Designing an antibody Fv against a CBS domain-containing protein

A phenylalanine on a surface loop is the most distinctive residue of this site on a CBS domain-containing protein from Pseudomonadota. Beside it runs a loop rich in serine and threonine, with hydroxyls and backbone groups available for hydrogen bonding. The binder is an antibody Fv. All structures and binding outcomes here come from computed models of the complex, and none is measured.

Target sequence: MTERTVLQSIGQRHVLTVKPDASSYHAACAMTKAHCGSILIVDDAGAMLGILTERDLMTKIVAQRRDPEATPVSAIMTHNPHFIAPQTTVSDAVLIMKRHNFRHLPVVSSTSQLLGVFSIRDAMPRELAEAETMADEIDQEFTNVLS

Starting binder: VH: QVQLPESGPRLVKPSETLSLTCSVSGESITKGVKAYTWIRQHPGKGLEWIGNIDYQGITYYSPSLKTRLTISIDTSKNQFYLRLNSATAADTAVYYCARIGPVAPTPNGGIYAMDVWGQGTTVTVSS VL: DIVMTQSPLSLPVTPGEPASISCRSSQSLLDDFGLTRLDWYLQKPGQSPQLLIYLVSNRASGVPDRFSGSGSGTYFTLKISRVEAEDVGVYYCMQDLQDPLTFGQGTKVEIK

Co-folded model of the target and the binder:
């Protein structure tokens, strides 16, 4: 069977965005209303500047006792986030996520159109297992080179 | 002000590799999501898309050229490149590089178009 | 591949008169977000192409309001309300709904 692409795995292609000067509180409310674990930050021209996740809000706002209304998303976002092509296989995307500790990856077309966000939750069990196998093969290669 | 001058040899012999450079000035190719494209124009004809590349090195190729085509990027030099192997007379054209950049925001992200073009460079494939 | 077909291919005009160029796509250009992925480019004599209209009807920065675009589905029109001498050149429609990106054949607008 042909392995799924990340585009095939995301069922709804809606993209949640805010401006960089939006408060972290506004972003948290928008993520909550849309049931999304991440939000993309775009400038006035529409170019993607960053990504903000639930983990960022927890670690950079709540755990740091910062005021979410006084802290713009640009101060806590991941700048210039890694993104993937729509034809990227789900197992390759999960491998990227595993190696970089990402749980969300923007999916971007050949013409820079934001098509959606791939979440680790979009992967099926066999795709997660394939990514683990690929990760183990890479780790074994490192061990062999160093030995 | 963004500029995209193309450069490279103007004459290429048949079977050799056609190689061009697009030098990006006025912006960093690593700032913000955008893509860069190669377009060509045969003598007396219209525009033909060759392929795109982004700053991460993800490439998209025209299917008619894919087997001979390599597009690459050097972020440290702020340049991207076109290589077309096994050149023939049919590859004689003016070659343009262009930016696919944001032209408007939407609730779902940005609208992108080929908003900045280089001046073009003529490549002739002839013995 | 999406085939883009322009008409007419040659359009002699008198300054001050209107001009109209049509573009037809072999399939709908509507994307999943409700946007119609059709752009127009102008290549003036001796120059590289420049963006004129994006998403059917939106003028690019610096484009005069005598240029307008319209259409939907598979049929699109670029209009120039009063042609000026600087408007001569070749006009191309282009789709970026899917790869490969494709252009129409071009419409050469020239002063008669």
């Amino acid at each position: 069977m042909t392995e799924r692409t990340v585009l095939q795995s995301i069922g709804q292609r809606h993209v949640l965005t805010v401006k960089p000067d939006a408060s972290s509180y506004h972003a948290a409310c928008a993520m909550t209303k849309a049931h999304c674990g991440s939000i993309l930050i775009v400038d006035d021209a529409g170019a993607m500047l960053g990504i903000l996740t639930e983990r960022d809000l927890m670690t950079k706002i709540v755990a740091q006792r910062r005021d979410p209304e006084a802290t713009p998303v640009s101060a806590i976002m991941t700048h210039n986030p890694h993104f993937i092509a729509p034809q990227t296989t789900v197992s390759d995307a999960v491998l990227i996520m595993k190696r970089h500790n990402f749980r969300h990856l923007p999916v971007v077309s050949s013409t820079s159109q934001l098509l959606g966000v791939f979440s680790i939750r979009d992967a099926m069990p066999r795709e997660l297992a394939e990514a683990e196998t690929m990760a183990d093969e890479i780790d074994q290669e490192f061990t062999n080179v160093l030995s | 002000q963004v500029q995209l001058p193309e450069s490279g040899p103007r004459l290429v012999k048949p079977s050799e590799t056609l190689s061009l450079t697009c030098s990006v000035s006025g912006e960093s190719i690593t700032k913000g999501v955008k893509a860069y494209t190669w377009i060509r124009q045969h003598p007396g004809k219209g525009l033909e898309w060759i392929g795109n590349i982004d700053y991460q090195g993800i490439t998209y190729y025209s299917p008619s050229l894919k087997t001979r085509l390599t597009i690459s990027i050097d972020t440290s030099k702020n340049q991207f490149y076109l290589r077309l192997n096994s050149a023939t007379a049919a590859d004689t054209a003016v070659y343009y590089c262009a930016r696919i950049g944001p032209v408007a925001p939407t609730p779902n992200g940005g609208i992108y178009a080929m908003d900045v073009w280089g001046q073009g460079t003529t490549v002739t494939v002839s013995s | 591949d999406i085939v883009m077909t322009q008409s007419p291919l040659s359009l002699p005009v008198t300054p001050g008169e209107p001009a109209s160029i049509s573009c037809r796509s072999s399939q709908s250009l509507l994307d999943d977000f409700g946007l119609t992925r059709l752009d127009w480019y102008l290549q003036k004599p001796g120059q590289s192409p420049q963006l004129l209209i994006y998403l059917v009807s939106n003028r690019a920065s610096g484009v005069p309001d005598r240029f307008s675009g319209s259409g939907s589905g598979t049929y699109f029109t670029l209009k120039i309300s009063r042609v000026e001498a600087e408007d001569v050149g070749v006009y191309y429609c282009m789709q970026d709904l899917q790869d490969p990106l494709t252009f129409g054949q071009g419409t050469k607008v020239e002063i008669k």

Numbering is sequential along each chain and follows no antibody scheme. Binder residues carry VH or VL, and unprefixed residues belong to the target. Each mutant is built on the best design so far, called the parent, and compared with it.

At the outset, CDR-H2 lies against that phenylalanine, Phe83, and CDR-H3 reaches across the target loop from Asp44 to Ala47. Both chains meet the polar loop from Ser110 to Gln113, while CDR-L1 also touches Arg13.

We begin with VH p.Asn108Lys/p.Tyr112Phe in CDR-H3. The asparagine grazes Val15, Thr17 and Leu114, and the tyrosine rests on Ser112. Placed in the parent, the pair shifts predicted binding very unfavorably and is dropped. No reliable pose emerges, so we cannot tell whether the added charge or the missing hydroxyl is responsible.

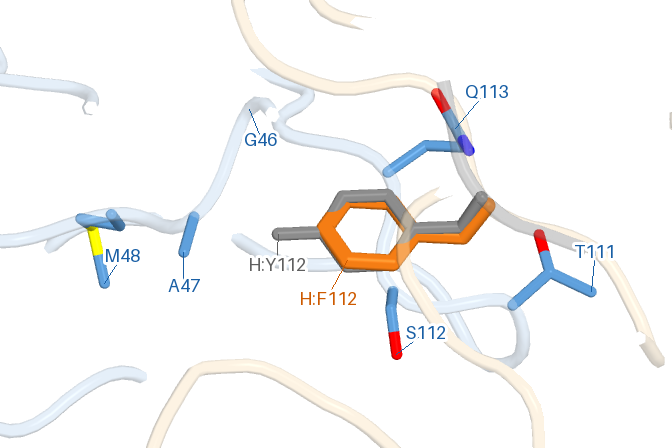
VH p.Tyr112Phe near target Thr111, Ser112 and Gln113, with the old side chain gray, the new one orange and target residues blue. The close-ups each come from a single predicted structure, whose polar contacts are dashed; some don't hold up in repeat predictions, and the text doesn't count them.

VH p.Asp54His replaces a CDR-H2 aspartate that lies against Phe83. Predicted binding goes up, and this mutant becomes the parent. The histidine keeps Phe83, adds contact with Ser110 and hydrogen bonds to Ser112. Elsewhere, VH Val33 and VH Gln56 gain hydrogen bonds to Ser112 and Pro81, respectively, while bonds from the binder backbone to Asn80 and Ala45 disappear. An imidazole probably suits an aromatic neighbor better than a carboxylate does, while remaining polar enough for the serines.

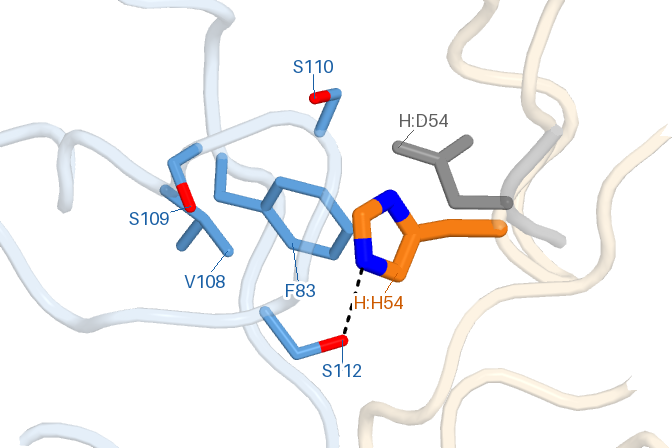
VH p.Asp54His with target Phe83, Ser110 and Ser112.

VH p.Ala104Ser adds a hydroxyl to a CDR-H3 residue that now only brushes Ala45. Under this substitution, computed affinity hardly moves, and the parent stays. Serine makes the same glancing contact, apparently finding no partner for its hydroxyl.

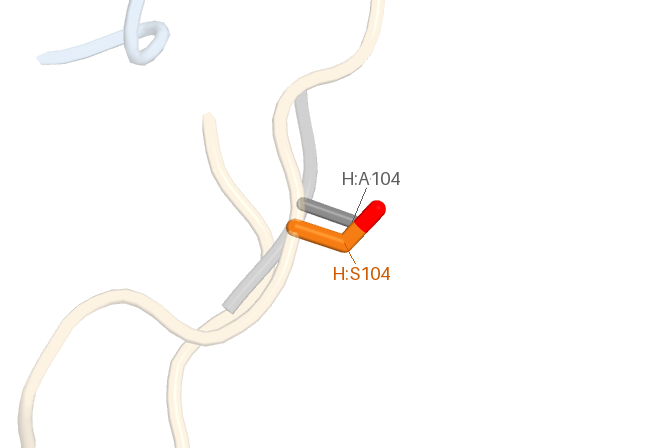
VH p.Ala104Ser, with no target residue near enough to be drawn.

Now consider VH p.Ile100Gln/VL p.Arg37Ser. The isoleucine, in CDR-H3, sits against Thr111, and the arginine, in CDR-L1, hydrogen bonds to Gln113. After these substitutions, the binder is predicted to hold the target far more loosely than the parent does, so neither is kept. The model cannot place the mutant with confidence, and either change, or both, could be the cause.

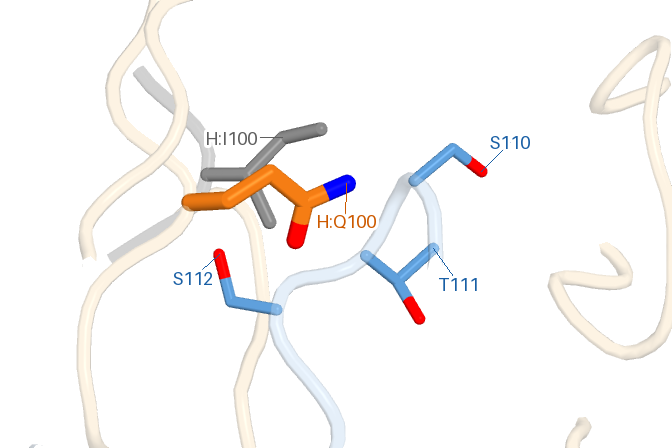
VH p.Ile100Gln beside target Ser110, Thr111 and Ser112.

VL p.Asp31Asn neutralizes a CDR-L1 aspartate that has no consistent contact with the target. The predicted verdict on binding is that it worsens, and the parent stands. The asparagine hydrogen bonds to Gln113, but neighboring VL Asp32 loses its salt bridge to Arg13. The substitution may disturb nearby loop contacts that are worth more than the new bond.

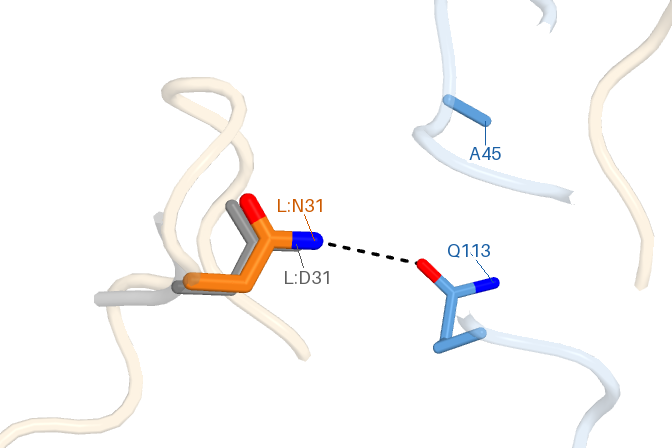
VL p.Asp31Asn near target Ala45 and Gln113, with the old binder laid onto the new pose.

VH p.Tyr112Asn exchanges the CDR-H3 ring resting on Ser112 for a short amide. Placed in the parent, it shifts modelled binding favorably and is carried forward. The asparagine hydrogen bonds to the backbone of Thr111. This polar loop seems better served by a directed hydrogen bond here than by aromatic bulk.

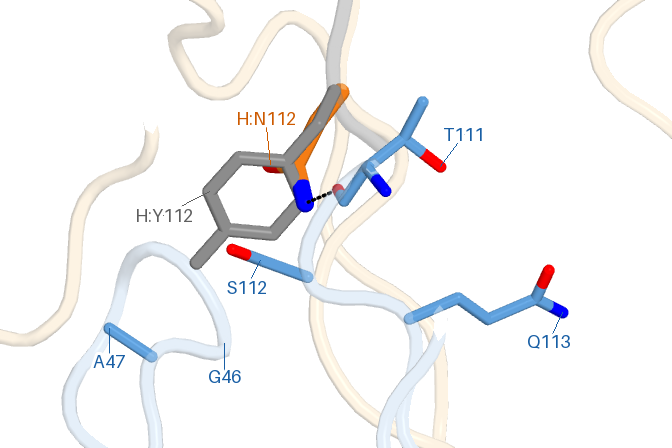
VH p.Tyr112Asn with target Gly46, Ala47, Thr111 and Ser112.

VL p.Asp31Asn returns on this new parent, where the aspartate itself hydrogen bonds to Gln113. Predicted binding goes down, and the mutant is set aside. Asparagine preserves that bond, but VL Phe33 comes off Leu115 and VH Gln56 loses a bond to the Asn80 backbone. Again the cost appears to fall on other residues.

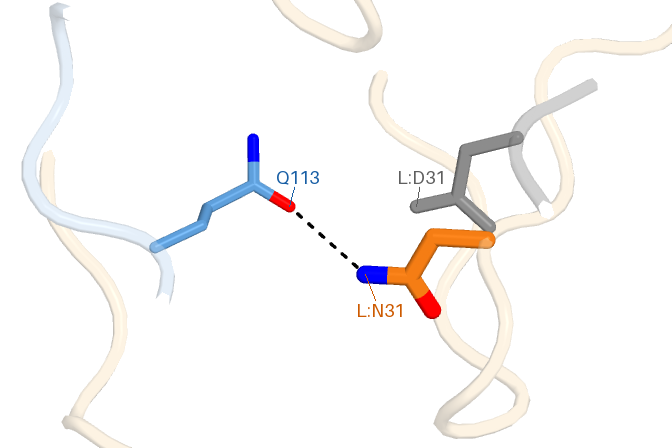
VL p.Asp31Asn beside target Gln113.

VH p.Ala35Arg puts a long, charged side chain in CDR-H1, where alanine lightly touches Ser110 and Ser112. Computed affinity moves sharply downward, so alanine stays. Arginine contacts Ser110 through Ser112, hydrogen bonding to the Ser110 backbone and to Ser112. However, the pose shifts: CDR-L1 picks up Ala45 and Gly46, while VH Val33 leaves Met48, VH Ile100 leaves Thr111 and VH Pro107 loses its backbone bond to Thr17. Making room for arginine probably displaces the rest of the interface.

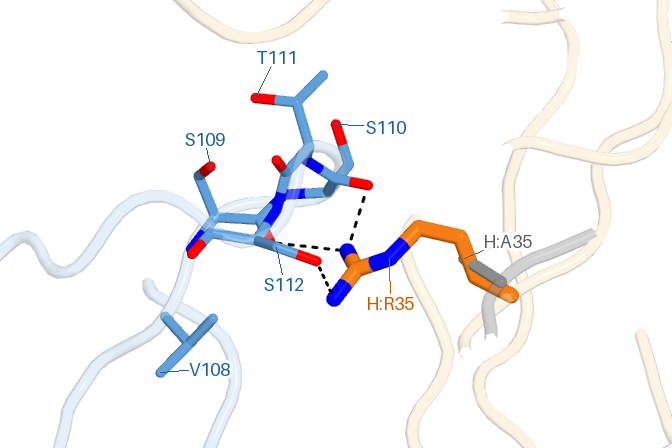
VH p.Ala35Arg against target Val108 through Ser112, with the old binder laid onto the new pose.

In VH p.Pro105Ala/VL p.Asp31Asn, the outgoing CDR-H3 proline skims Asp44 and the aspartate bonds to Gln113. The binder is expected to hold the target more tightly than the parent does, and both substitutions are carried forward. The alanine settles against Ala45, while the asparagine only grazes Gln113. Since the VL substitution alone is unfavorable on the same parent, the gain seems to need the alanine, perhaps because removing proline lets the loop adjust. Alanine is not tested alone, so the two may cooperate.

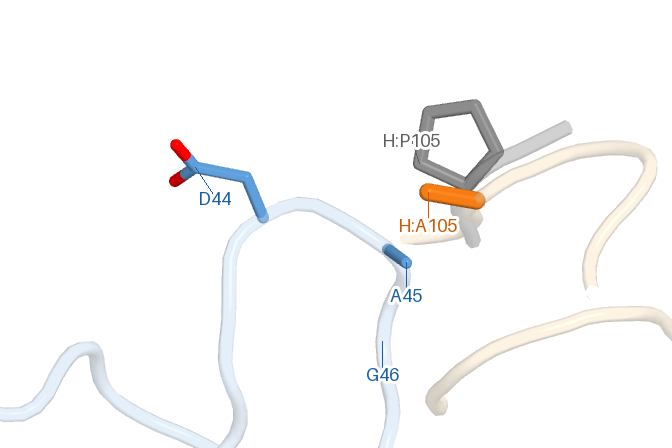
VH p.Pro105Ala with target Asp44, Ala45 and Gly46.

VH p.Tyr60Phe removes the hydroxyl from a CDR-H2 tyrosine that covers Ala85, Ser109 and Ser110 and bonds to the backbone of Val108 and Ser109. The computed verdict is steady binding, and the parent is retained. Phenylalanine keeps the packing without the hydrogen bonds, suggesting that the ring does most of the work.

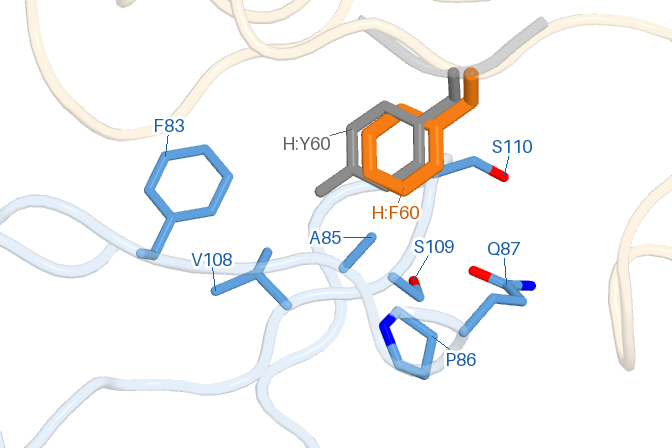
VH p.Tyr60Phe with target Ala85, Val108, Ser109 and Ser110.

VH p.Asn108Gln lengthens a CDR-H3 amide that now hydrogen bonds to the Val15 backbone. It leaves predicted binding about where it was and is not adopted. Glutamine leans on Val15 instead, in what looks like an even trade of a hydrogen bond for packing.

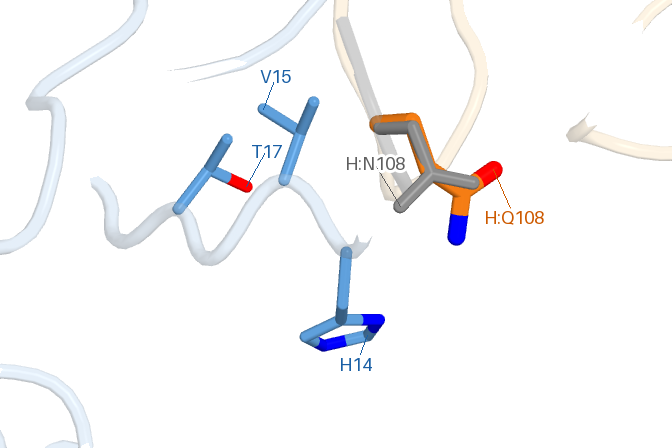
VH p.Asn108Gln near target His14, Val15 and Thr17.

VH p.Ile100Asn makes the CDR-H3 side chain against Thr111 polar. Modelled binding goes far down, and isoleucine stays. Asparagine still touches Thr111, but VH Val33 loses Met48, Phe83 and its backbone bond to Ser112, meeting Ala47 instead. The branched hydrocarbon may support the neighboring loops, which would also fit the earlier result with glutamine here.

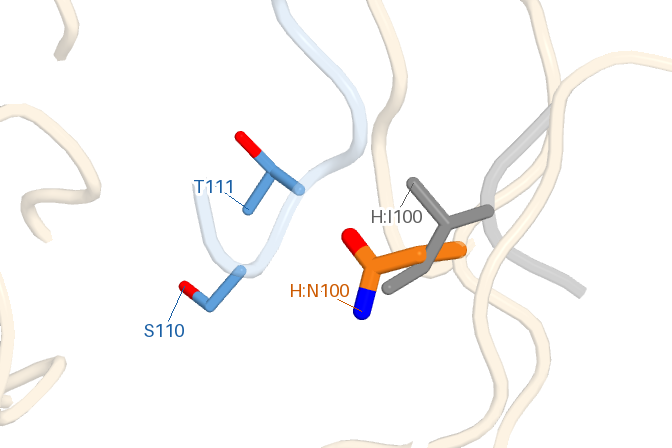
VH p.Ile100Asn beside target Ser110 and Thr111.

VH p.Tyr55Thr/VL p.Asp99Thr alters a CDR-H2 tyrosine hydrogen bonded to Asn80 and a CDR-L3 aspartate hydrogen bonded to Ser110. Predicted affinity moves steeply downward, and the pair is discarded. The VH threonine makes no lasting contact, and the VL threonine merely brushes Gln87 and Ser110. Other contacts around the polar loop rearrange, with gains and losses. Threonine may lack the reach at either position, but the effects cannot be separated.

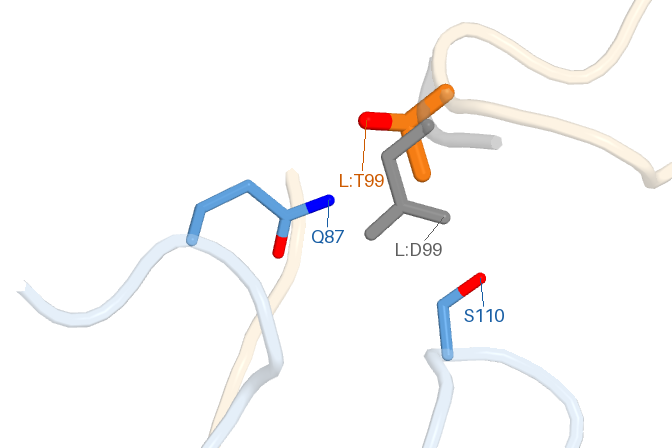
VL p.Asp99Thr with target Gln87 and Ser110.

VH p.Asn52Tyr/VL p.Asp99Asn changes partners of Ser110 on both chains. The CDR-H2 asparagine lies against it and bonds to its backbone, and the aspartate also hydrogen bonds to it. The binder is predicted to hold on far more loosely than the parent, which remains in place. No dependable pose is found. Tyrosine might crowd the loop, but the lost charge could also matter.

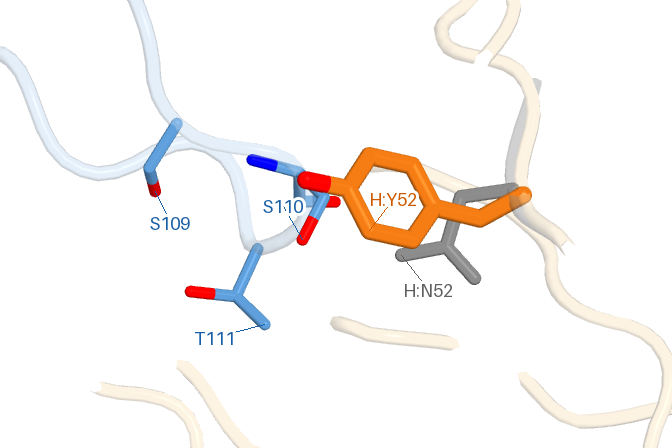
VH p.Asn52Tyr near target Ser109, Ser110 and Thr111, with the mutant laid onto the parent's pose.

VH p.Gly109Asp adds a side chain where CDR-H3 passes lightly over Thr17, Gly46 and Leu114. The modelled verdict is much worsened binding, so glycine is kept. Aspartate finds no stable partner. VL Arg37 engages Gln113, but VH Val33 loses Phe83, VH Tyr55 loses Asn80 and VH Pro102 loses Ala45. The loop may depend on glycine's small size or backbone freedom.

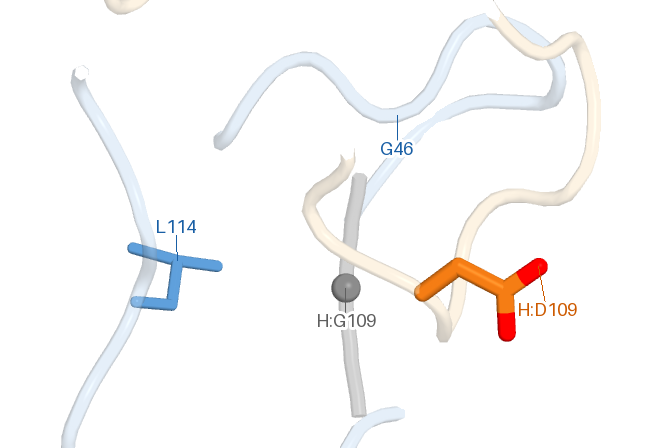
VH p.Gly109Asp with target Gly46 and Leu114.

VH p.Asn52His changes only the asparagine that bonds to the Ser110 backbone. Placed in the parent, it shifts predicted binding very unfavorably and is rejected. Histidine still touches Ser110 but lacks the hydrogen bond, and the bonds from VH Val33 to Ser112 and VH Tyr55 to Asn80 also go. A ring probably fits poorly here, consistent with the tyrosine mutant.

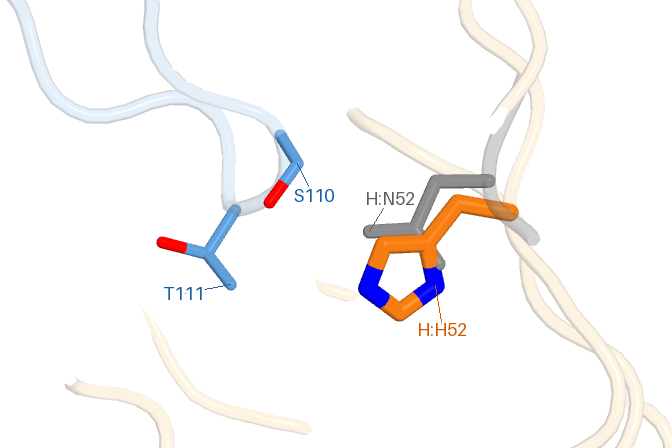
VH p.Asn52His beside target Ser110 and Thr111.

The best design overall carries VH p.Asp54His/p.Pro105Ala/p.Tyr112Asn and VL p.Asp31Asn. It is predicted to bind far better than the starting design, and its interface is modelled with confidence.

Final binder: VH: QVQLPESGPRLVKPSETLSLTCSVSGESITKGVKAYTWIRQHPGKGLEWIGNIHYQGITYYSPSLKTRLTISIDTSKNQFYLRLNSATAADTAVYYCARIGPVAATPNGGINAMDVWGQGTTVTVSS VL: DIVMTQSPLSLPVTPGEPASISCRSSQSLLNDFGLTRLDWYLQKPGQSPQLLIYLVSNRASGVPDRFSGSGSGTYFTLKISRVEAEDVGVYYCMQDLQDPLTFGQGTKVEIK

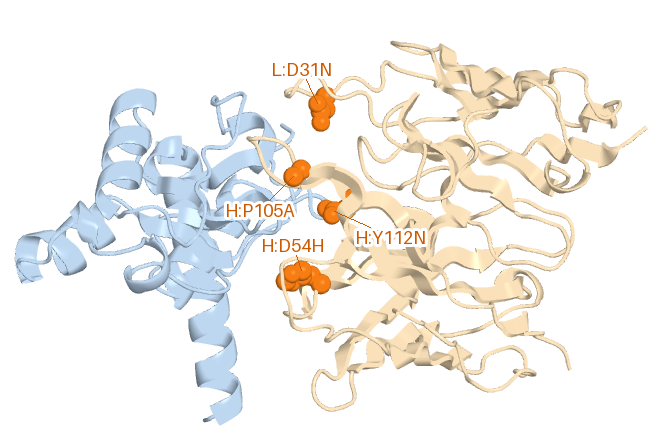
The whole final complex, with the target pale blue, the binder pale orange and side chains that differ from the start as orange spheres.

What does this target want from a binder? Around Phe83, the predictions favor histidine at VH 54, alongside VH Val33, VH Gln56 and VH Ile58, with VH Tyr55 reaching Asn80. Along the serine and threonine loop, they favor short amides at VH 52 and VH 112 that bond to the target backbone, hydrophobic isoleucine at VH 100, and an aromatic ring at VH 60, whose hydroxyl is optional. VL Asp99 also bonds to this loop, though its own contribution is not isolated, and VL Phe33 covers Arg13 through Val15 and Leu115.

Further along CDR-H3, the predictions favor glycine at VH 109 and alanine at VH 105, the latter in company with VL Asn31, and they tolerate conservative changes at VH 104 and VH 108. They argue against a long, charged residue at VH 35, rings at VH 52, amides at VH 100 and aspartate at VH 109. Above all, they favor modestly sized side chains that add a contact while leaving the overall pose intact.